Researcher: A phenylalanine on a helix of nucleoside diphosphate kinase marks the site where this nanobody's CDR3 rests.

The target is: MAENKERTFIAIKPDGVQRGLIGDIIKRFEQKGFKLVGMKMLHASQELLNKHYADLSSRGFFPALIAYMSSGPVVAMVWEGKGAVKTGRVMLGATNPADSSSGLTGSQCIVNIIHGSDSVESAQQEISLWFTPEELVTYQSCAFDWLY

The starting binder is: QVQLVESGGGLVQPGGSLRLSCAASGSNFSRNVMGWYRQAPGKQRELVAHIASGGGTNYADSVKGRFTISRDNAKNTVYLQMNSLKPEDTAVYYCNEVKFSDGSGYGDYSGVKESWGQGTQVTVSS

The predicted pose of the binder on its target:
């Protein structure tokens, strides 16, 4: 597959939605040159979340995780671009742990409110779980010349 | 370190009410789920109710309509209002916090932290 067609699944968790961080998160991905190819806001069902987190189903915290992720609306997104999975994880993981002492500028609080795929394989599985093919789109980005 | 201290337990007659409180220290109450569990003598600990930091709640079927969980994030405190109490509600009630982080080890949940209180006794009997 062409490497610039790589996709990753990103979800903004209920706290991120309630804190009004949707726009900041989208802006970060667009500034890195990624293309948004699917997006929806939903109240995730426990059935969906049980499938999404199935490999954690034996962990003691699993019931609390399902309760958390179903506690309010989430924003599910699919981002496309070269190295989307790895770059998404780096962007999400570049947060300073001292997030309670800093404002919302930068990424200090973002890592705790976003889910991102950990591999190309998990991204494909997560995308197909959360989206139908009809909910994903294809278009050409004109922002390429601004990417460096 | 997080410390959870429950209060409000006691002896009450069937049909009565109690309000449990759980004060958390050392936690900023962000990205967490607070919960109440209970354990009756000779039984396993069971979920009673959860409340997420955004306010979403889940209840065990056995307490729906009778118990209400709520939280005050400014005071780092979670409450369990227990109405229409029955003898089968007799148990030690434990407060629980699960704090989620999916930082640079995204997807492995190694940053999840669980904390438990010492418990408060609720006895429903005539």
């Amino acid at each position: 597959m062409a490497e610039n067609k790589e996709r990753t699944f990103i979800a903004i968790k209920p706290d991120g939605v309630q804190r009004g961080l949707i726009g900041d998160i989208i802006k970060r991905f667009e500034q890195k040159g990624f293309k948004l190819v699917g997006m929806k806001m939903l109240h995730a069902s426990q059935e969906l979340l049980n499938k999404h987190y199935a490999d954690l189903s034996s962990r003691g915290f699993f019931p609390a995780l399902i309760a958390y992720m179903s506690s309010g609306p989430v924003v599910a997104m699919v981002w496309e671009g070269k190295g989307a999975v790895k770059t998404g994880r780096v962007m999400l993981g570049a947060t300073n742990p001292a997030d309670s002492s800093s404002g919302l500028t930068g990424s200090q609080c973002i890592v705790n409110i976003i889910h991102g795929s950990d591999s190309v394989e998990s991204a494909q599985q997560e995308i197909s779980l959360w989206f139908t093919p009809e909910e994903l789109v294809t278009y050409q980005s004109c922002a390429f010349d601004w990417l460096y | 370190q997080v410390q959870l201290v429950e209060s409000g337990g006691g002896l009450v007659q069937p049909g009565g009410s109690l309000r449990l409180s759980c004060a958390a220290s050392g936690s900023n109450f962000s990205r967490n789920v607070m919960g109440w569990y209970r354990q009756a003598p000779g039984k396993q600990r069971e979920l009673v109710a959860h409340i997420a930091s955004g306010g979403g709640t889940n209840y065990a079927d056995s307490v729906k309509g009778r118990f209400t969980i709520s939280r005050d994030n400014a005071k780092n405190t979670v409450y369990l209002q227990m109405n229409s109490l029955k003898p089968e509600d007799t148990a030690v009630y434990y407060c629980n916090e699960v704090k989620f982080s999916d930082g640079s080890g995204y997807g492995d949940y190694s940053g999840v932290k669980e904390s438990w209180g010492q418990g408060t006794q609720v006895t429903v009997s005539s």

Modeller: All structures and binding effects here are computed, not measured. That residue is Phe61, part of a hydrophobic target patch with Leu56, Ala64, Leu65 and Tyr68. Each round mutates the running best and is compared with it. Mutated residues are always the binder's, and those they touch are the target's.

Researcher: What do N28L, G56N and N58F do? Asn28 has no steady partner, while in CDR2 Gly56 grazes Ser71 and Asn58 hydrogen-bonds to Gln46.

Modeller: Predicted affinity is lower. No reliable pose emerges, so losing the Gln46 bond is only a possible cause.

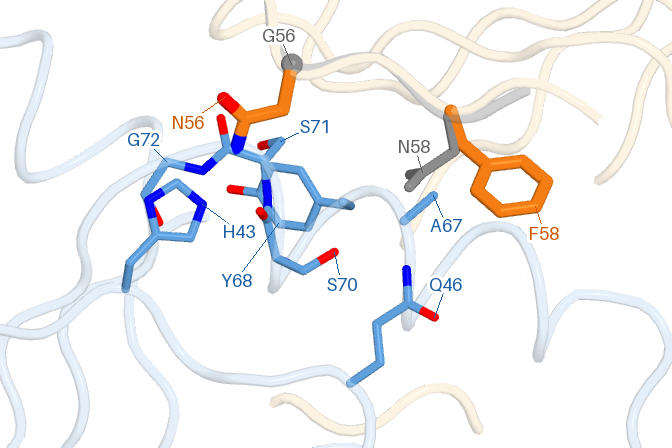
N58F and G56N are laid onto the earlier pose, old side chains gray and new orange, with target residues including Gln46 and Ser71 in blue. Each close-up shows one of several predicted models, with close polar atoms joined by dashes; the description keeps to bonds found in a majority of the models.

Researcher: And V33F, Y109E and E114R? Val33 lies against Ala64 and Tyr68. Tyr109 hydrogen-bonds to Tyr53 and touches Leu56, Phe61 and Leu65, and Glu114 bonds to Phe61's backbone.

Modeller: They give far lower predicted affinity and an uncertain pose. A charge facing the hydrophobic patch is one plausible cause.

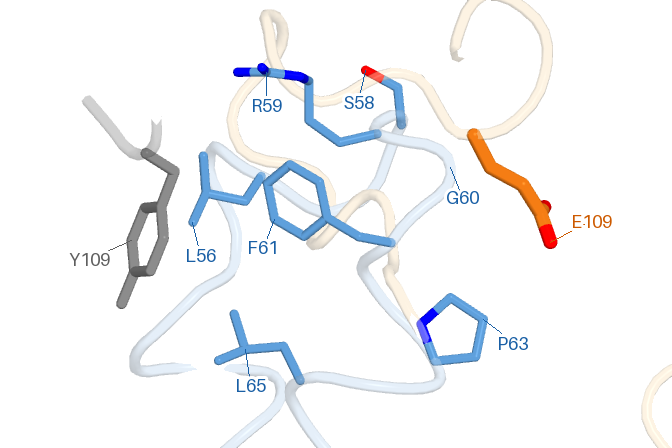
Y109E is laid onto the earlier pose near target Leu56, Phe61 and Leu65.

Researcher: What about G56T with Y106F? Gly56 skims Ser71, and CDR3's Tyr106 hydrogen-bonds to Arg89 and Ile114.

Modeller: Predicted affinity is about the same, so neither is kept. Thr56 rests on Ser71, and Phe106 on Arg89, Gly116 and Asp118. Packing may offset the lost hydrogen bonds.

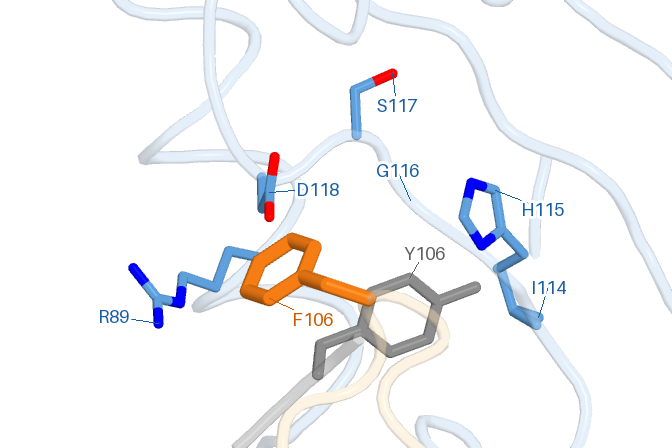
Y106F appears with target Arg89, Ile114 and Asp118.

Researcher: Take F100I and Y109K. Phe100 covers Ala64, Leu65 and Tyr68, while Tyr109 sits among Tyr53, Leu56, Phe61 and Leu65.

Modeller: Predicted affinity is far lower, with no dependable pose. Removing both rings and adding a charge probably suits this patch poorly.

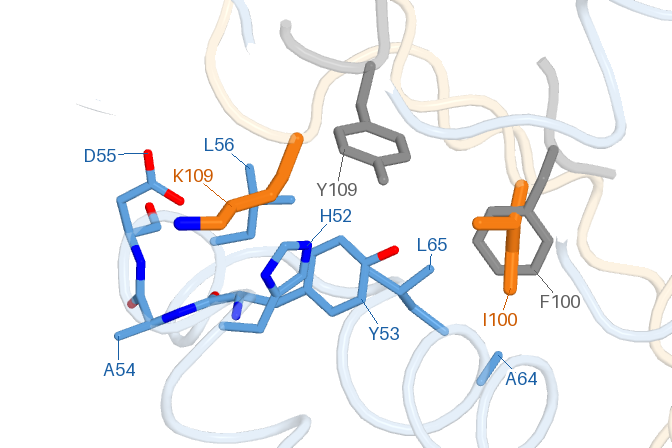
Y109K and F100I are laid onto the earlier pose near target Tyr53, Leu56 and Leu65.

Researcher: How do D102G and G103A fare? Both CDR3 positions brush Val111, and Asp102 also brushes Asn112.

Modeller: Predicted affinity is higher, making this the running best. Gly102 has no steady partner and Ala103 only grazes Val111 and Asn112, but binder Gly105 gains a backbone bond to target Gly116. The loop may settle better against that strand.

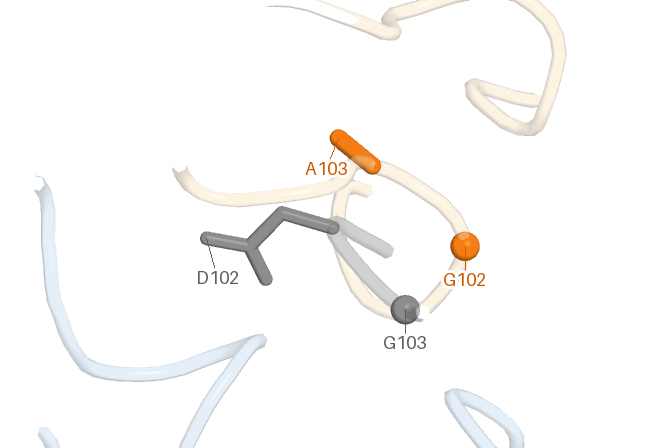
D102G and G103A appear with the old binder laid onto the new pose and no target residue close enough to draw.

Researcher: And R31K with G56Q? CDR1's Arg31 lies near the like-charged target Arg19, and Gly56 grazes Ser71.

Modeller: The pair has lower predicted affinity. Lys31 makes no steady contact, while Gln56 hydrogen-bonds to His43 and touches Ser70. These contacts don't explain the loss.

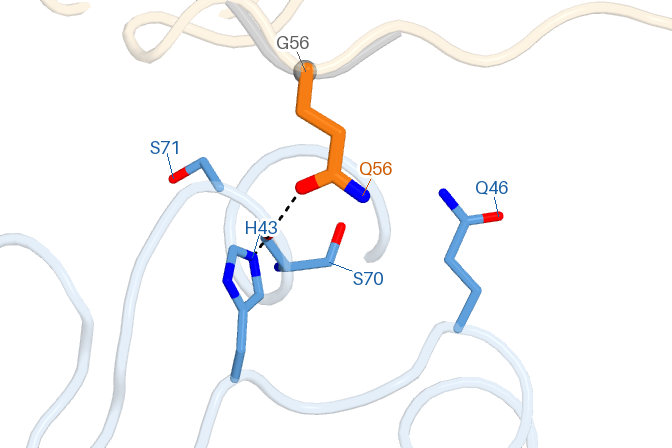
G56Q appears near target His43 and Ser70, with the old binder laid onto the new pose.

Researcher: What of S30A, G56S and G105Y? Ser30 has no steady partner, Gly56 skims Ser71, and Gly105 pairs backbone to backbone with Val111 and Gly116.

Modeller: Predicted affinity comes out lower. Tyrosine might disturb that pairing, but the pose is too uncertain to say.

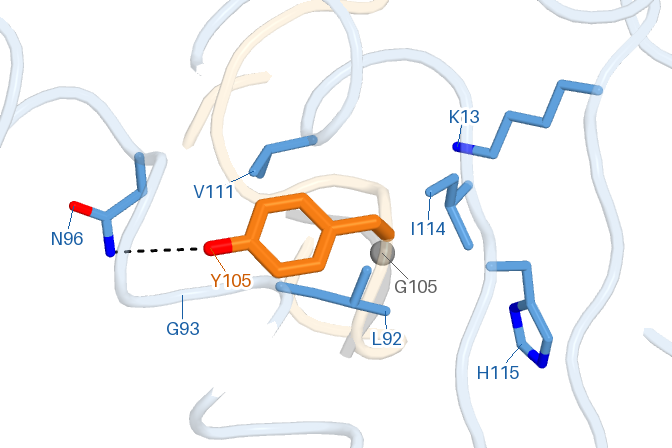
G105Y appears with target Leu92, Val111 and His115.

Researcher: Suppose G105Y comes with G54F and S104G? Gly105 has those backbone bonds, Gly54 grazes Gln18, and Ser104 grazes Val111.

Modeller: Predicted affinity hardly changes, and the running best stands. Tyr105 lies against Arg89, Gly93, His115 and Gly116, while Phe54 spreads over Pro14, Asp15, Gln18, Tyr68 and Ser71. The added packing may compensate for the lost backbone bonds.

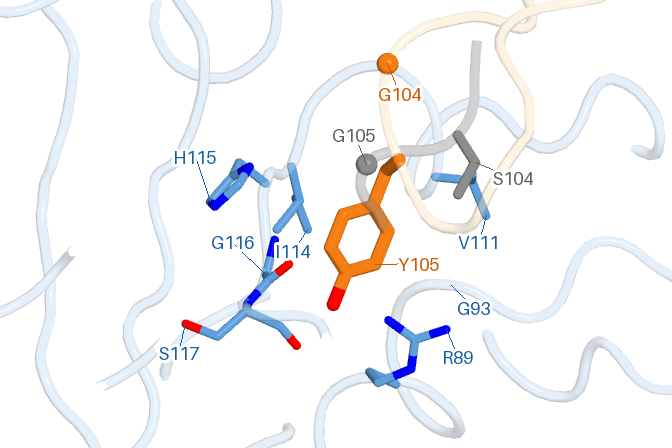
G105Y and S104G appear with target Arg89, Val111 and Gly116.

Researcher: What about N58T, K99D and G105S? Asn58 now only brushes Gln46, Lys99 has no steady partner, and Gly105 bonds to Val111 and Gly116.

Modeller: This round gives higher predicted affinity, and all three carry forward. Ser105 keeps the Gly116 bond, touches Leu92 and hydrogen-bonds to the backbones of Val111 and Ile114. Thr58 makes only glancing contacts and Asp99 no steady ones. A small hydroxyl anchoring the loop seems the likeliest reason, though it isn't isolated.

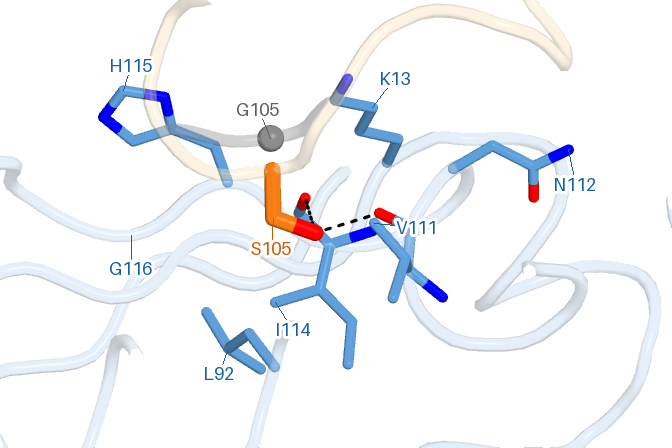
G105S appears with target Leu92, Val111, Ile114 and Gly116.

Researcher: And S30A, G54N and S104G? Ser30 lacks a steady contact, Gly54 skims Gln18, and Ser104 skims Val111.

Modeller: Predicted affinity stays about level, so they aren't adopted. Asn54 hydrogen-bonds to Gln18 and Ser71, perhaps only repaying the cost of displacing water.

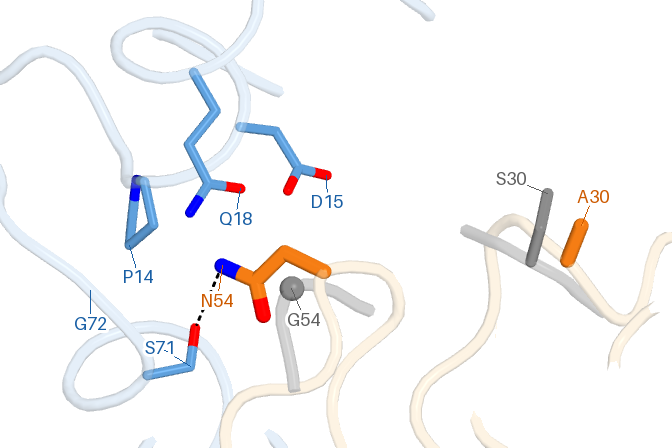
G54N and S30A appear with target Gln18 and Ser71.

Researcher: Consider H50F, F100W and A103I. His50 rests on Pro63, Ala64 and Ala67, and Phe100 on Phe61, Ala64, Leu65 and Tyr68. Ala103 grazes Val111 and Asn112.

Modeller: Predicted affinity is much lower. The pose shifts: Phe50 and Trp100 reach Ile110, Ile103 presses on Val111 and Asn112, and binder Ser53 loses its bond to target Asp15. The added bulk probably doesn't fit the original arrangement.

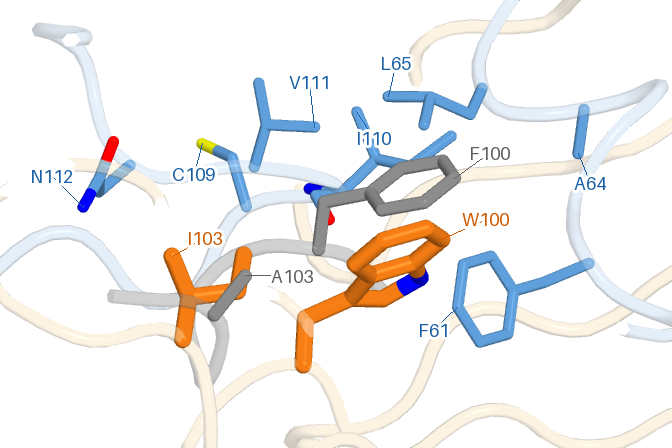
F100W and A103I appear with target Phe61, Ile110 and Val111.

Researcher: What about just G54N and S104G, at those light contacts with Gln18 and Val111?

Modeller: Predicted affinity is essentially unchanged, and the running best stays. Asn54 touches Gln18 and bonds to Ser71, while Gly104 still grazes Val111. Extra hydrogen bonds apparently need not bring a net gain.

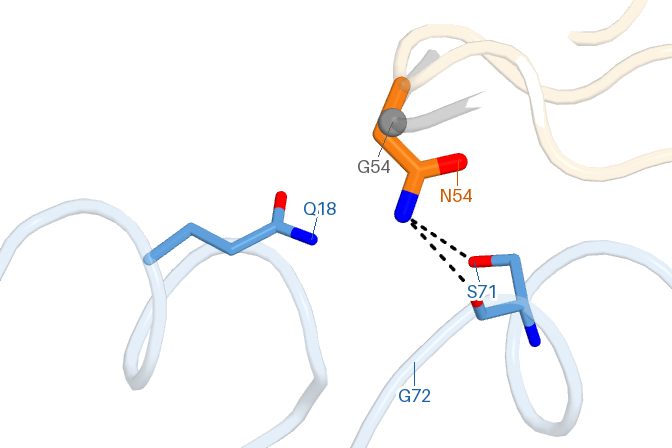
G54N appears with target Gln18, Ser71 and Gly72.

Researcher: And G102L with Y109F? Gly102 has no steady partner, and Tyr109 lies against Leu56, Phe61 and Leu65.

Modeller: Together they lower predicted affinity. Phe109 keeps those contacts and adds Tyr53, while Leu102 merely brushes Asn112. The missing hydroxyl or reduced loop flexibility could matter, but the contacts don't settle it.

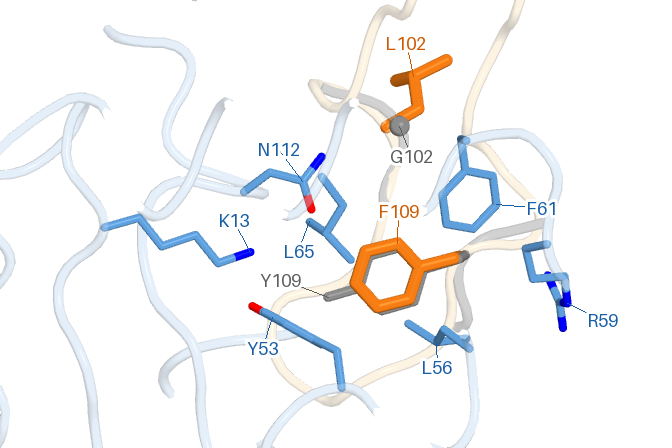
Y109F and G102L appear with target Tyr53, Phe61 and Asn112.

Researcher: How about S53R, G54D and Y109H? Ser53 hydrogen-bonds to Asp15, Gly54 grazes Gln18, and Tyr109 occupies the hydrophobic patch.

Modeller: Far lower affinity is predicted, although Arg53 forms a salt bridge with Asp15. Asp54 skims Ser71, and His109 stays in the patch, where its smaller, more polar ring may serve poorly.

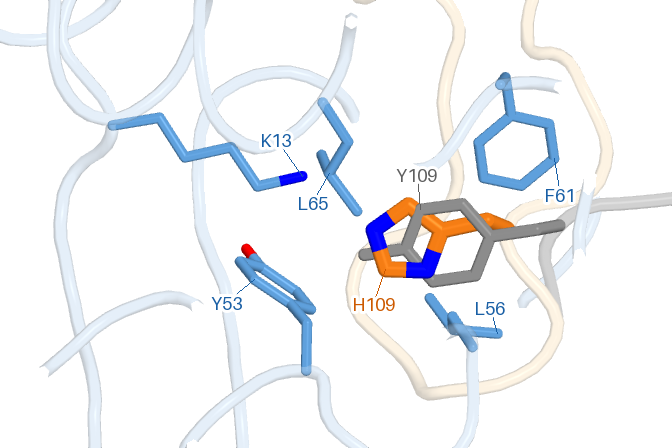
Y109H appears with target Tyr53, Leu56, Phe61 and Leu65.

Researcher: What do H50L, S101A and S105Q do? His50 touches Pro63, Ala64 and Ala67, and Ser101's backbone bonds to Asn112. Ser105 bonds to Val111, Ile114 and Gly116.

Modeller: Predicted affinity is lower. Ala101 keeps its bond, but Leu50 loses Ala64, and Gln105 trades the Val111 and Ile114 bonds for one to Leu92's backbone. Either change could be responsible.

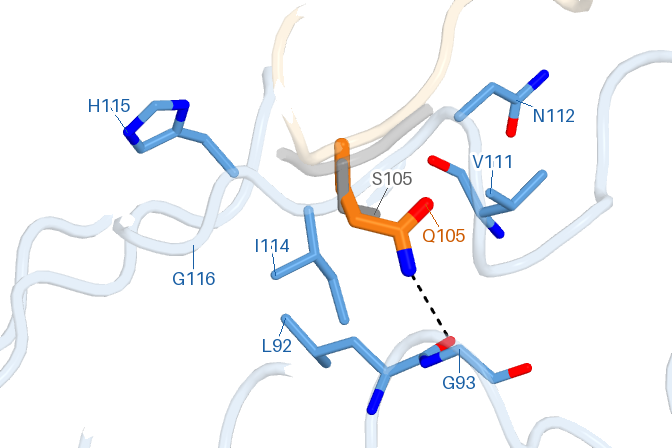
S105Q appears with target Leu92, Val111 and Ile114.

Researcher: Take F100V, G102S and A103L. Phe100 spans Phe61, Ala64, Leu65 and Tyr68, Gly102 lacks a steady partner, and Ala103 brushes Val111 and Asn112.

Modeller: These leave predicted affinity far lower. Val100 retains only Tyr68, Ser102 finds no partner, and Leu103 moves onto Phe61 and Leu65. The loop seems to rearrange, since binder Ser105 loses its Gly116 bond and binder Tyr109 loses Leu65.

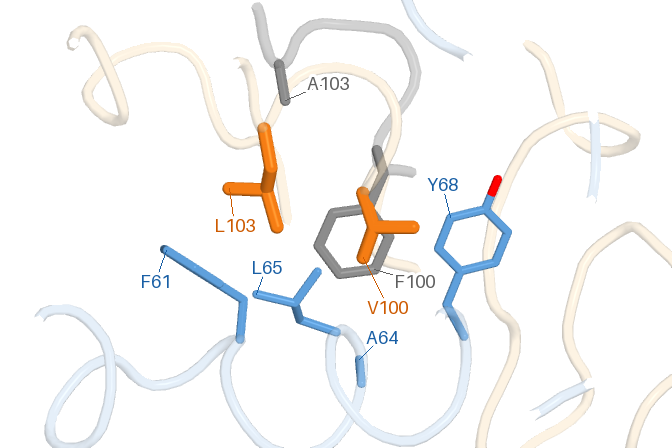
F100V and A103L appear with target Phe61, Leu65 and Tyr68.

Researcher: And S30A, G54N and F100L? Ser30 has no steady contact, Gly54 skims Gln18, and Phe100 spans the same patch.

Modeller: Predicted affinity is higher, and this becomes the running best. Ala30 remains unengaged, Asn54 bonds to Gln18 and Ser71, and Leu100 rests on Leu65 and Tyr68. The first two mutations were neutral alongside S104G, which points toward leucine without isolating it. It may fit more comfortably despite touching less.

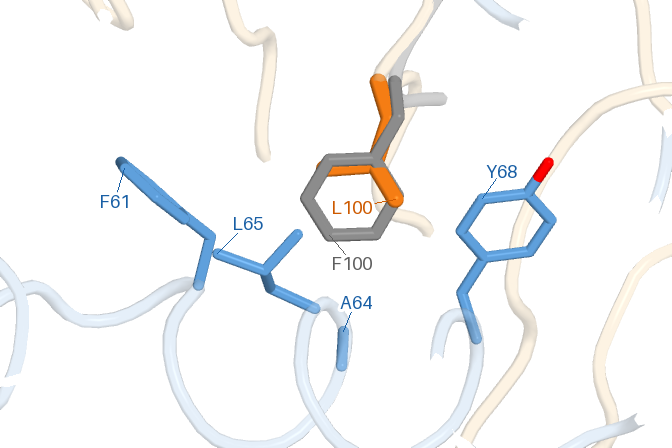
F100L appears with target Phe61, Ala64, Leu65 and Tyr68.

Researcher: What about G56S, L100F and S105Y? Gly56 grazes Ser71, Leu100 touches Leu65 and Tyr68, and Ser105 touches Leu92 and bonds to Gly116.

Modeller: The variant has lower predicted affinity. Ser56 meets Ser71, Phe100 regains Phe61 and Ala64, and Tyr105 adds Gly93. Binder Asn54 loses its bonds to Gln18 and Ser71, suggesting that the larger side chains unsettle CDR2.

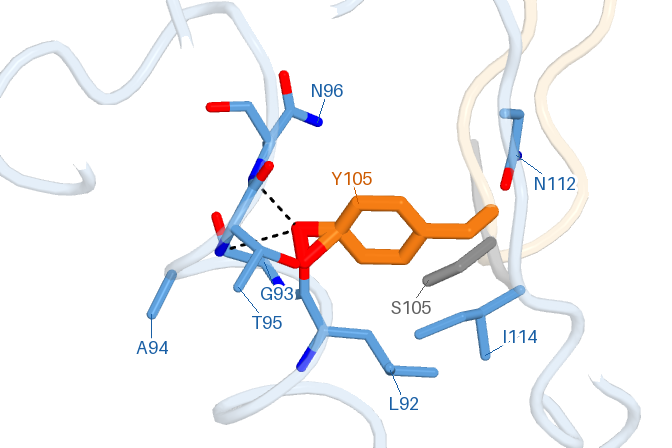
S105Y appears with target Leu92 and Gly93.

Researcher: Which design is best overall?

Modeller: The one carrying S30A, G54N, N58T, K99D, F100L, D102G, G103A and G105S. Its predicted affinity is far higher than the start's, with moderate confidence in the modelled interface.

Its sequence is: QVQLVESGGGLVQPGGSLRLSCAASGSNFARNVMGWYRQAPGKQRELVAHIASNGGTTYADSVKGRFTISRDNAKNTVYLQMNSLKPEDTAVYYCNEVDLSGASSYGDYSGVKESWGQGTQVTVSS

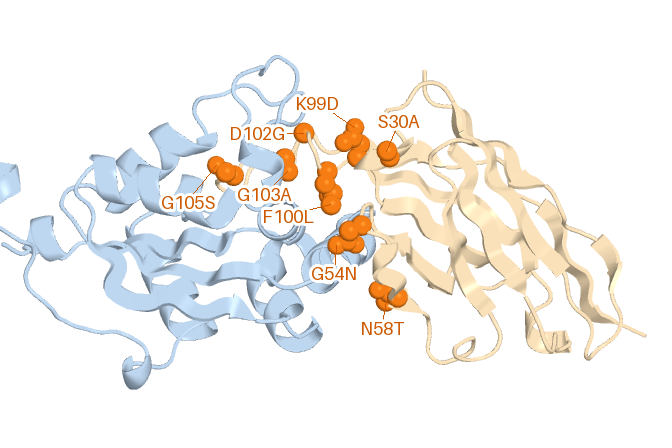
The whole final complex shows the target in pale blue, the binder in pale orange, and side chains that differ from the start as orange spheres.

Researcher: So what does this target want from a binder?

Modeller: The predictions favor covering its Phe61 patch with binder Tyr109 and a medium-sized hydrophobic Leu100, supported by Val33, His50, Val98 and Val112. Along the target's Gly116 strand they favor a small Ser105, preceded by compact Gly102 and Ala103, and an aromatic ring at binder position 106 against target Arg89. In CDR2, polar Ser53 and Asn54 meet target Asp15, Gln18 and Ser71.

Because the mutations come in groups, individual preferences remain inferences. The predictions argue against replacing binder Tyr109, especially with charged residues or histidine, against tryptophan, valine or isoleucine at position 100, and against bulk at 103. Enlarging Gly56, or going beyond serine at 105, never accompanies higher predicted affinity.